# Substitutions in a minibinder against a KfrA DNA-binding domain

An isoleucine on one of the target's helices sits at the center of this site, with other nonpolar side chains beside it and charged ones around them. The target is a KfrA N-terminal DNA-binding domain-containing protein from Alteromonadaceae, possibly just one domain of it, and the binder is a 64-residue miniprotein.

Target sequence: MSSKENQKALVEICHQLAAEGLTPGVGLLRGKAPFKVSVLDAIDAIKVFNQQFEAAKAAPAALSDKARIDQLEKRVAQLEQALAVMESRLEKLL

Starting binder: SDVTEKDFRLYFRKMNEVADTSDDRANFEEVLRFLDSVRNGVPEVLKRDYRLLVAKVRKRRAAA

This is the structural model for those sequences.
Amino acid sequence: MSSKENQKALVEICHQLAAEGLTPGVGLLRGKAPFKVSVLDAIDAIKVFNQQFEAAKAAPAALSDKARIDQLEKRVAQLEQALAVMESRLEKLL
Amino acid sequence: SDVTEKDFRLYFRKMNEVADTSDDRANFEEVLRFLDSVRNGVPEVLKRDYRLLVAKVRKRRAAA
Repeated sequence: MSSKENQKALVEICHQLAAEGLTPGVGLLRGKAPFKVSVLDAIDAIKVFNQQFEAAKAAPAALSDKARIDQLEKRVAQLEQALAVMESRLEKLL
Repeated sequence: SDVTEKDFRLYFRKMNEVADTSDDRANFEEVLRFLDSVRNGVPEVLKRDYRLLVAKVRKRRAAA
């Protein structure tokens, strides 16, 4: 994978960790990433993630609440889809 | 400017965490190479933090 694709994946992992209530860090990124991650690559990804987070905080409080609700709704939809897939797979095994 | 100082604060914070939690000599060598490469660009307000971090990582590398 290209360096740009790896950075994008690491930033996505940062979002996943934050959604789980964890603070993104070098160790967590290296443990969760499916590829080799250097210290600098991890920190650069955290920098990009923090920049995205800071841009979201520039919105008014009402927009910040809306953004959080939208993110949560998206997460719920993703979880519901994953559960549907798991139910389908389980039915085929039984 | 302000973005640069903010970046240094993030890098130093995360590199301190690596120094505290890693036993891998390669991590310490990578950190020291980076810190040397940016030595002349460190804002004055952060130069003490920079020197303390370098000293800590050098100690960790020597012990690894």

All structures and outcomes here are computed, and no experiment supports these judgments of interface quality. Each design makes substitutions in the best design so far and is compared with it.

## V18F

The calculation strongly disfavors V18F. In helix 1 of the binder, Val18 rests against the target's Val26 and Val39. With phenylalanine there, no reliable complex is predicted, which suggests that the ring is too large for the space between the two valines.

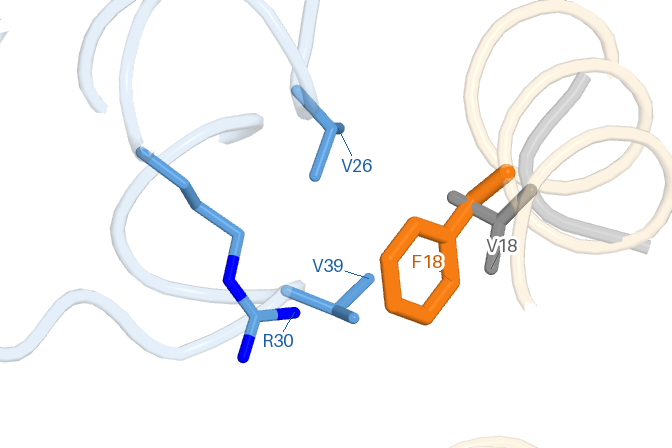
V18F overlaid on the earlier pose, with the old side chain gray, the new one orange, and target Val26, Arg30 and Val39 blue. The close-ups each come from a single predicted structure, whose polar contacts are dashed; the discussion ignores those that don't recur across predictions.

## Y11I

Y11I, also in helix 1, is heavily disfavored. Tyr11 both lies against target Ile43 and hydrogen-bonds to target Asp44. Isoleucine remains nonpolar but lacks the reach and the hydroxyl, which may be why the binder can no longer be placed with confidence.

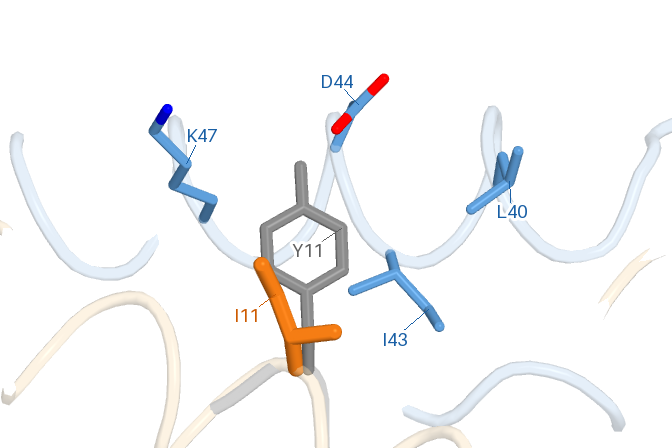
Y11I on the earlier pose, near target Leu40, Ile43, Asp44 and Lys47.

## M15W

With M15W, the design is sharply disfavored. Met15, one helical turn beyond Tyr11, also touches target Ile43. The variant has no dependable pose; a rigid indole probably cannot fit where flexible methionine does.

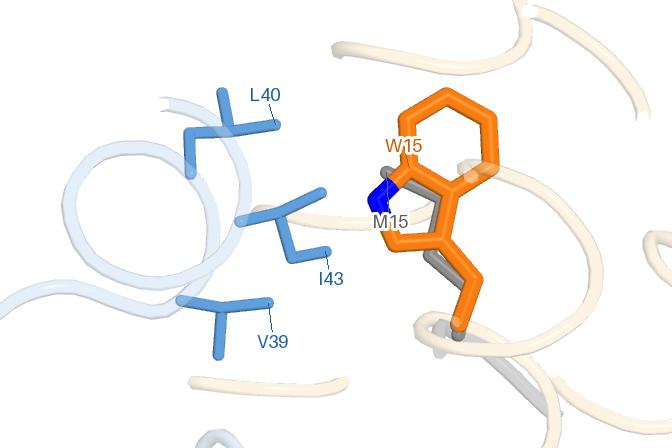
M15W on the earlier pose, beside target Val39, Leu40 and Ile43.

## V18F and N27M

Together, V18F and N27M are strongly disfavored. Asn27, in binder helix 2, hydrogen-bonds to target Arg30 and touches Val39, as binder Val18 does. No convincing complex emerges, but V18F alone has that effect, so the pair says little about methionine.

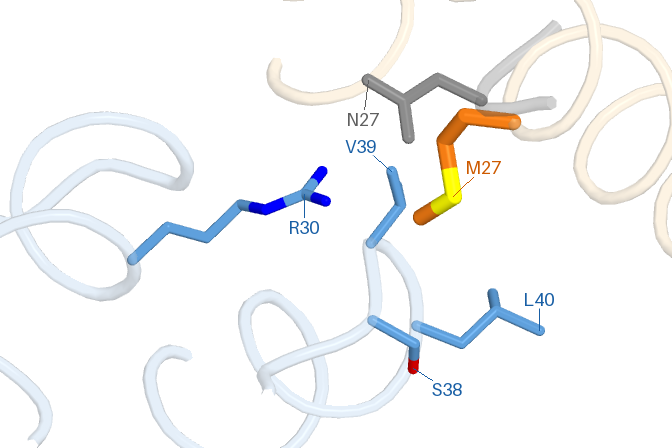
N27M on the earlier pose, with target Arg30, Ser38, Val39 and Leu40.

## K6Y

The calculation is about indifferent to K6Y, and lysine stays. Lys6 in helix 1 only grazes target Glu54, while tyrosine brushes target Asn50, and binder Leu10 loses its contact with target Ile46. The position appears peripheral enough to accept quite different chemistry.

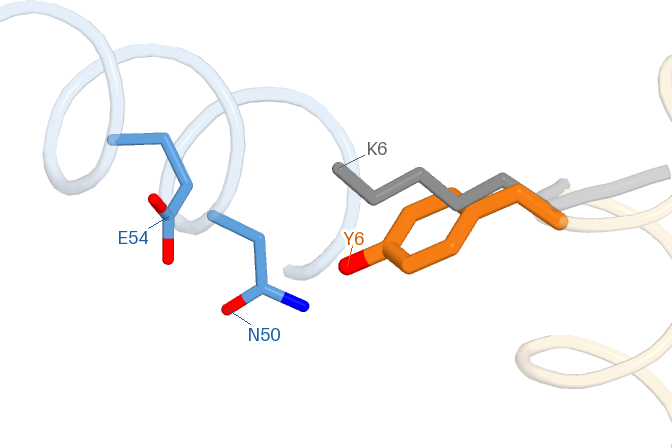
K6Y beside target Asn50 and Glu54.

## N27Y

N27Y is disfavored by a wide margin. The compact asparagine meets both Arg30 and Val39 of the target, whereas the tyrosine variant cannot be placed reliably. Its ring may crowd these residues and carry its hydroxyl too far out to replace the hydrogen bond.

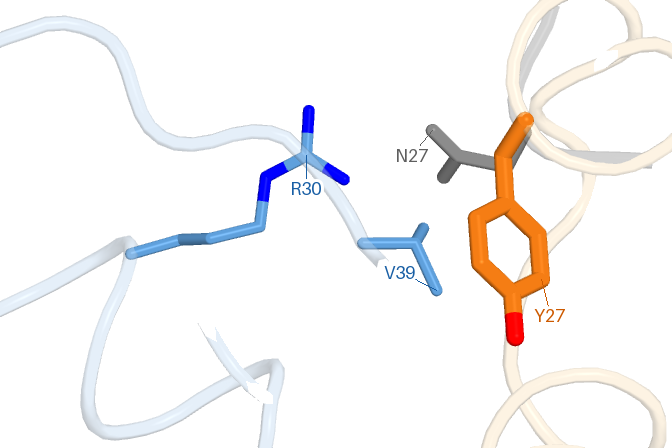
N27Y on the earlier pose, next to target Arg30 and Val39.

## D7Q

The calculation heavily disfavors D7Q. Asp7 in helix 1 lies against target Lys47 and forms a salt bridge with it. Glutamine is longer and neutral, and losing the charge pair could explain why its design has no trustworthy pose.

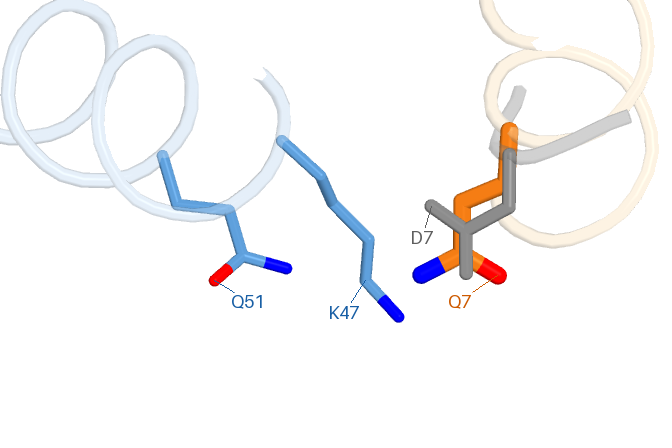
D7Q on the earlier pose, near target Lys47 and Gln51.

## V31M

V31M is favored by the calculation and is carried forward. From helix 2, Val31 scarcely reaches target Val39, but methionine settles against it. The longer, flexible side chain seems to fill a gap between nonpolar surfaces.

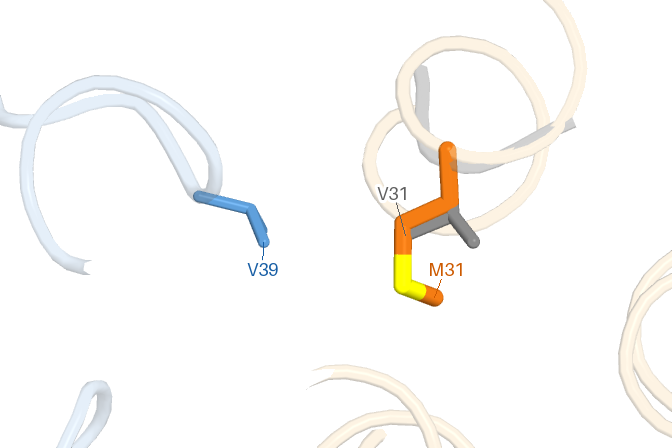
V31M beside target Val39.

## L10T

Made on the design carrying Met31, L10T is strongly disfavored. Leu10 in helix 1 nestles against target Ile46 and Lys47. Threonine, shorter and partly polar, probably covers that surface poorly, and the arrangement of the complex becomes uncertain.

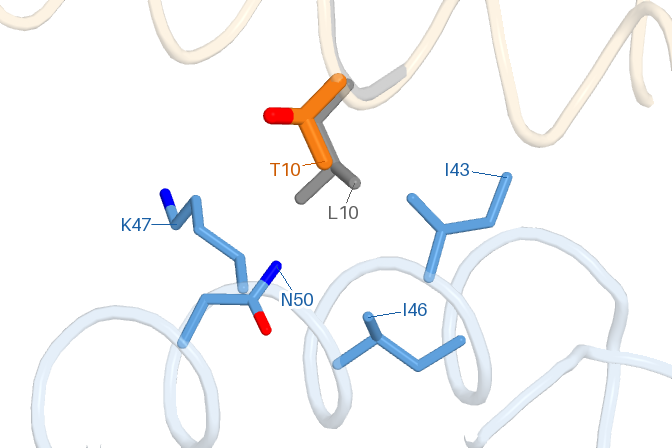
L10T on the earlier pose, facing target Ile43, Ile46, Lys47 and Asn50.

## M31F

M31F is sharply disfavored, so methionine remains. Its contact with target Val39 gives way to a complex that cannot be modelled confidently. Across valine, methionine and phenylalanine, position 31 appears to reward reach, provided the side chain is slim and flexible.

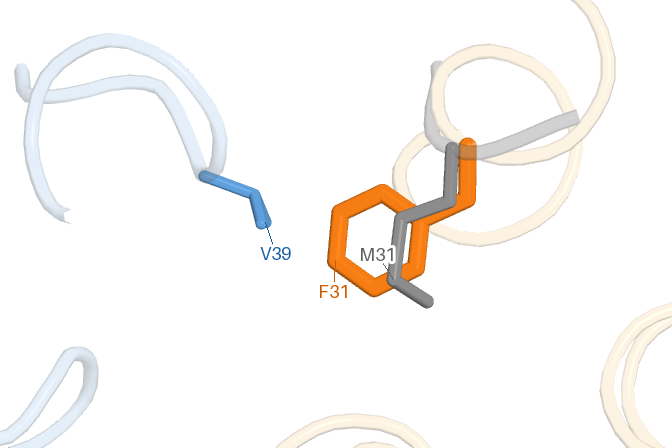
M31F on the earlier pose, with target Val39.

## Y11D and E30T

The calculation strongly disfavors Y11D combined with E30T. Glu30 in helix 2 hydrogen-bonds to target Ser38 and the backbone of Val39 and Leu40, and lies against the latter two. Threonine is probably too short to do this, while Asp11 would give up the ring on target Ile43 and put a negative charge near Asp44. No reliable pose results, and either substitution could be responsible.

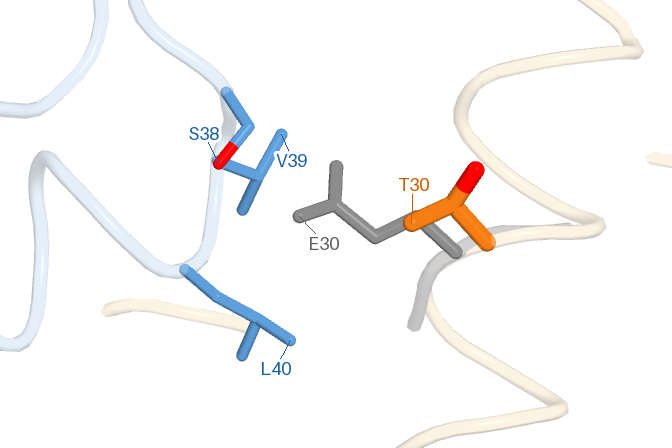
E30T on the earlier pose, by target Ser38, Val39 and Leu40.

## D7S

D7S is heavily disfavored. In the best design so far, Asp7 touches target Lys47 without a modelled salt bridge, yet serine leaves the binder's placement unresolved. Serine and glutamine differ in size but both lack charge, so electrostatic attraction may still matter here.

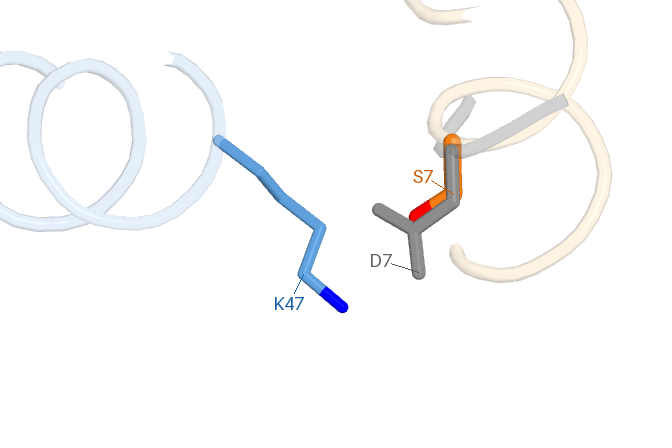
D7S on the earlier pose, beside target Lys47.

## E17P

With E17P, the design is strongly disfavored. Glu17 has no consistent contact with the target, so contacts do not explain the loss of a credible complex. Proline lacks the backbone amide hydrogen that helices rely on, and it likely distorts helix 1 next to Val18.

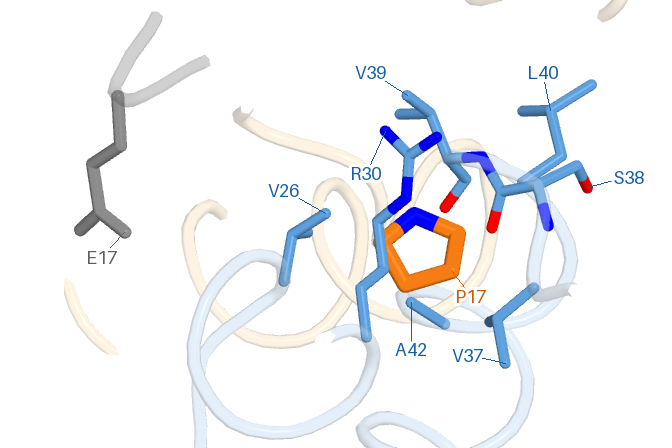
E17P on the earlier pose, with target residues including Val26, Arg30 and Val39.

## K6G and Y11R

K6G with Y11R is disfavored by a large margin. In the best design so far, Lys6 forms a salt bridge with target Glu54, and Tyr11 engages target Ile43 and Asp44. The variant has no dependable pose. Glycine may loosen the helix and arginine may be a poor replacement for the ring, but their effects cannot be separated.

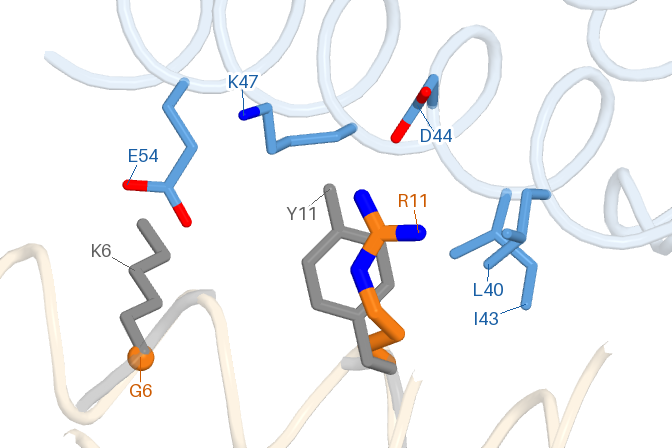
K6G and Y11R on the earlier pose, with target Leu40, Ile43, Asp44, Lys47 and Glu54.

## D2G and V3Y

The calculation favors D2G together with V3Y, and both are kept. These positions lie in the binder's N-terminal loop and make no lasting target contact before or after. Elsewhere, binder Tyr11 gains a contact with target Leu40. The benefit may therefore be indirect, and neither substitution can be credited alone.

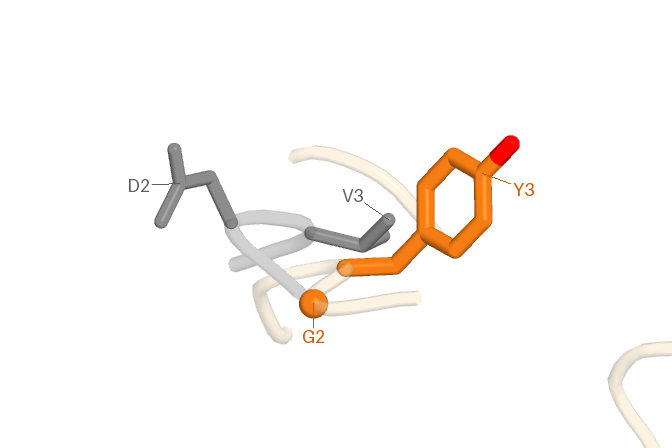
D2G and V3Y, with no target residue near enough to draw.

## K14V

K14V is strongly disfavored. Lys14 in helix 1 stretches along target Ile43 and Ile46 and hydrogen-bonds to the backbone of Pro24. Valine retains only the Ile43 contact, and a salt bridge gained between binder Lys6 and target Glu54 does not compensate. Lysine seems suited here by both its long hydrocarbon stem and its amino tip.

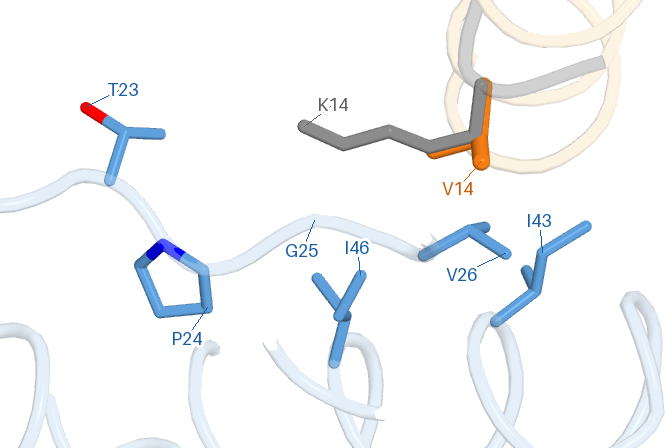
K14V among target residues including Pro24, Val26, Ile43 and Ile46.

## N40D

N40D is neither favored nor disfavored to any clear degree, and it is not kept. At this position in binder helix 2, neither asparagine nor aspartate holds a contact with the target, which fits the unchanged result.

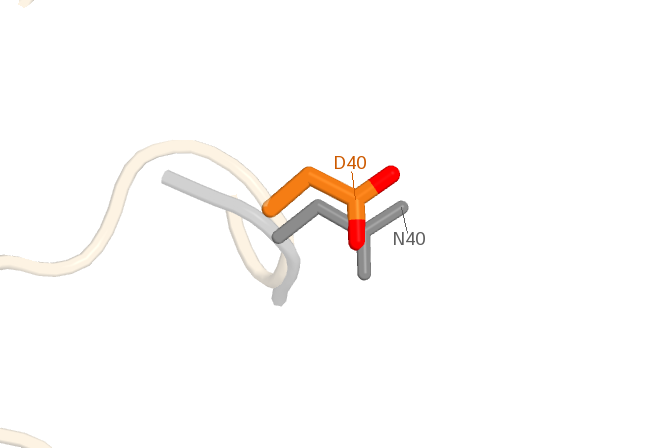
N40D, with no target residue close enough to show.

## D7I

The calculation sharply disfavors D7I. Asp7 only skims target Lys47 in the best design so far, too little contact to explain why the isoleucine variant has no reliable pose. Three uncharged replacements now share this outcome, which points to a preference for negative charge.

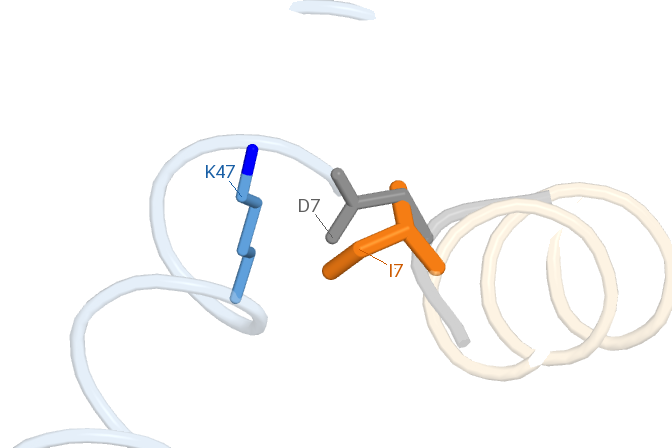
D7I on the earlier pose, near target Lys47.

## N27D

N27D is favored and is retained. The hydrogen bond from Asn27 to target Arg30 becomes a salt bridge, and the contact with target Val39 remains. Unlike tyrosine, aspartate nearly matches asparagine in shape, so it probably adds a complementary charge without disturbing the fit.

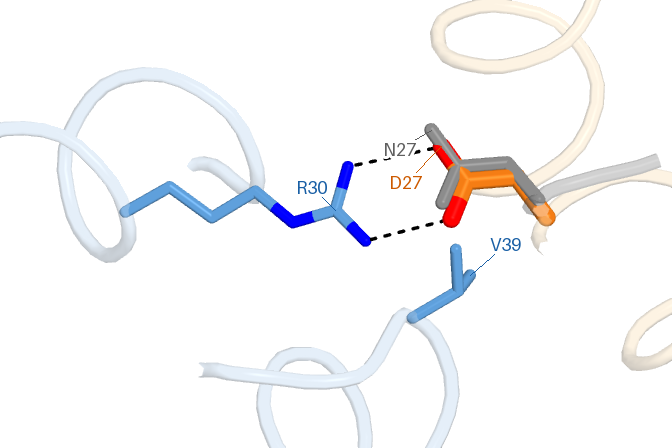
N27D beside target Arg30 and Val39.

## The resulting design

The best design overall carries D2G, V3Y, N27D and V31M. The calculation strongly favors it over the start and predicts its interface with confidence.

Final binder: SGYTEKDFRLYFRKMNEVADTSDDRADFEEMLRFLDSVRNGVPEVLKRDYRLLVAKVRKRRAAA

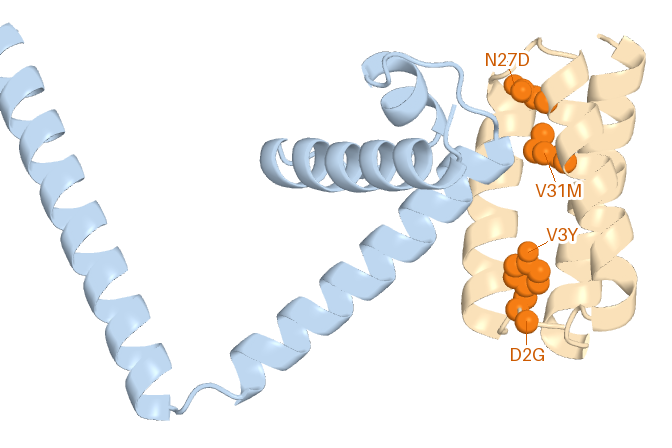
The whole final complex, with the target pale blue, the binder pale orange, and side chains that differ from the start as orange spheres.

## What this target wants from a binder

The predictions favor two helices that closely cover the target's nonpolar patch. From binder helix 1, Leu10, Tyr11, Lys14 and Met15 surround target Ile43, while the small Val18 meets target Val26 and Val39. From helix 2, a flexible Met31 reaches target Val39, and Phe34, never varied here, rests on target Leu40.

Around that patch, the calculation favors matched polar groups. Short acidic side chains at binder positions 7 and 27 pair with target Lys47 and Arg30, respectively. Tyr11 hydrogen-bonds to target Asp44 and Lys14 to the backbone of target Pro24. Glu30, changed only as part of a pair, bonds to target Ser38 and the adjacent backbone.

The predictions disfavor bulky aromatics at binder positions 15, 18, 27 and 31, shorter side chains at 10, 11 and 14, loss of charge at 7, and proline at 17. Gains at the interface come from modest adjustments: more reach toward a nonpolar surface, or an opposite charge in a side chain of the same shape.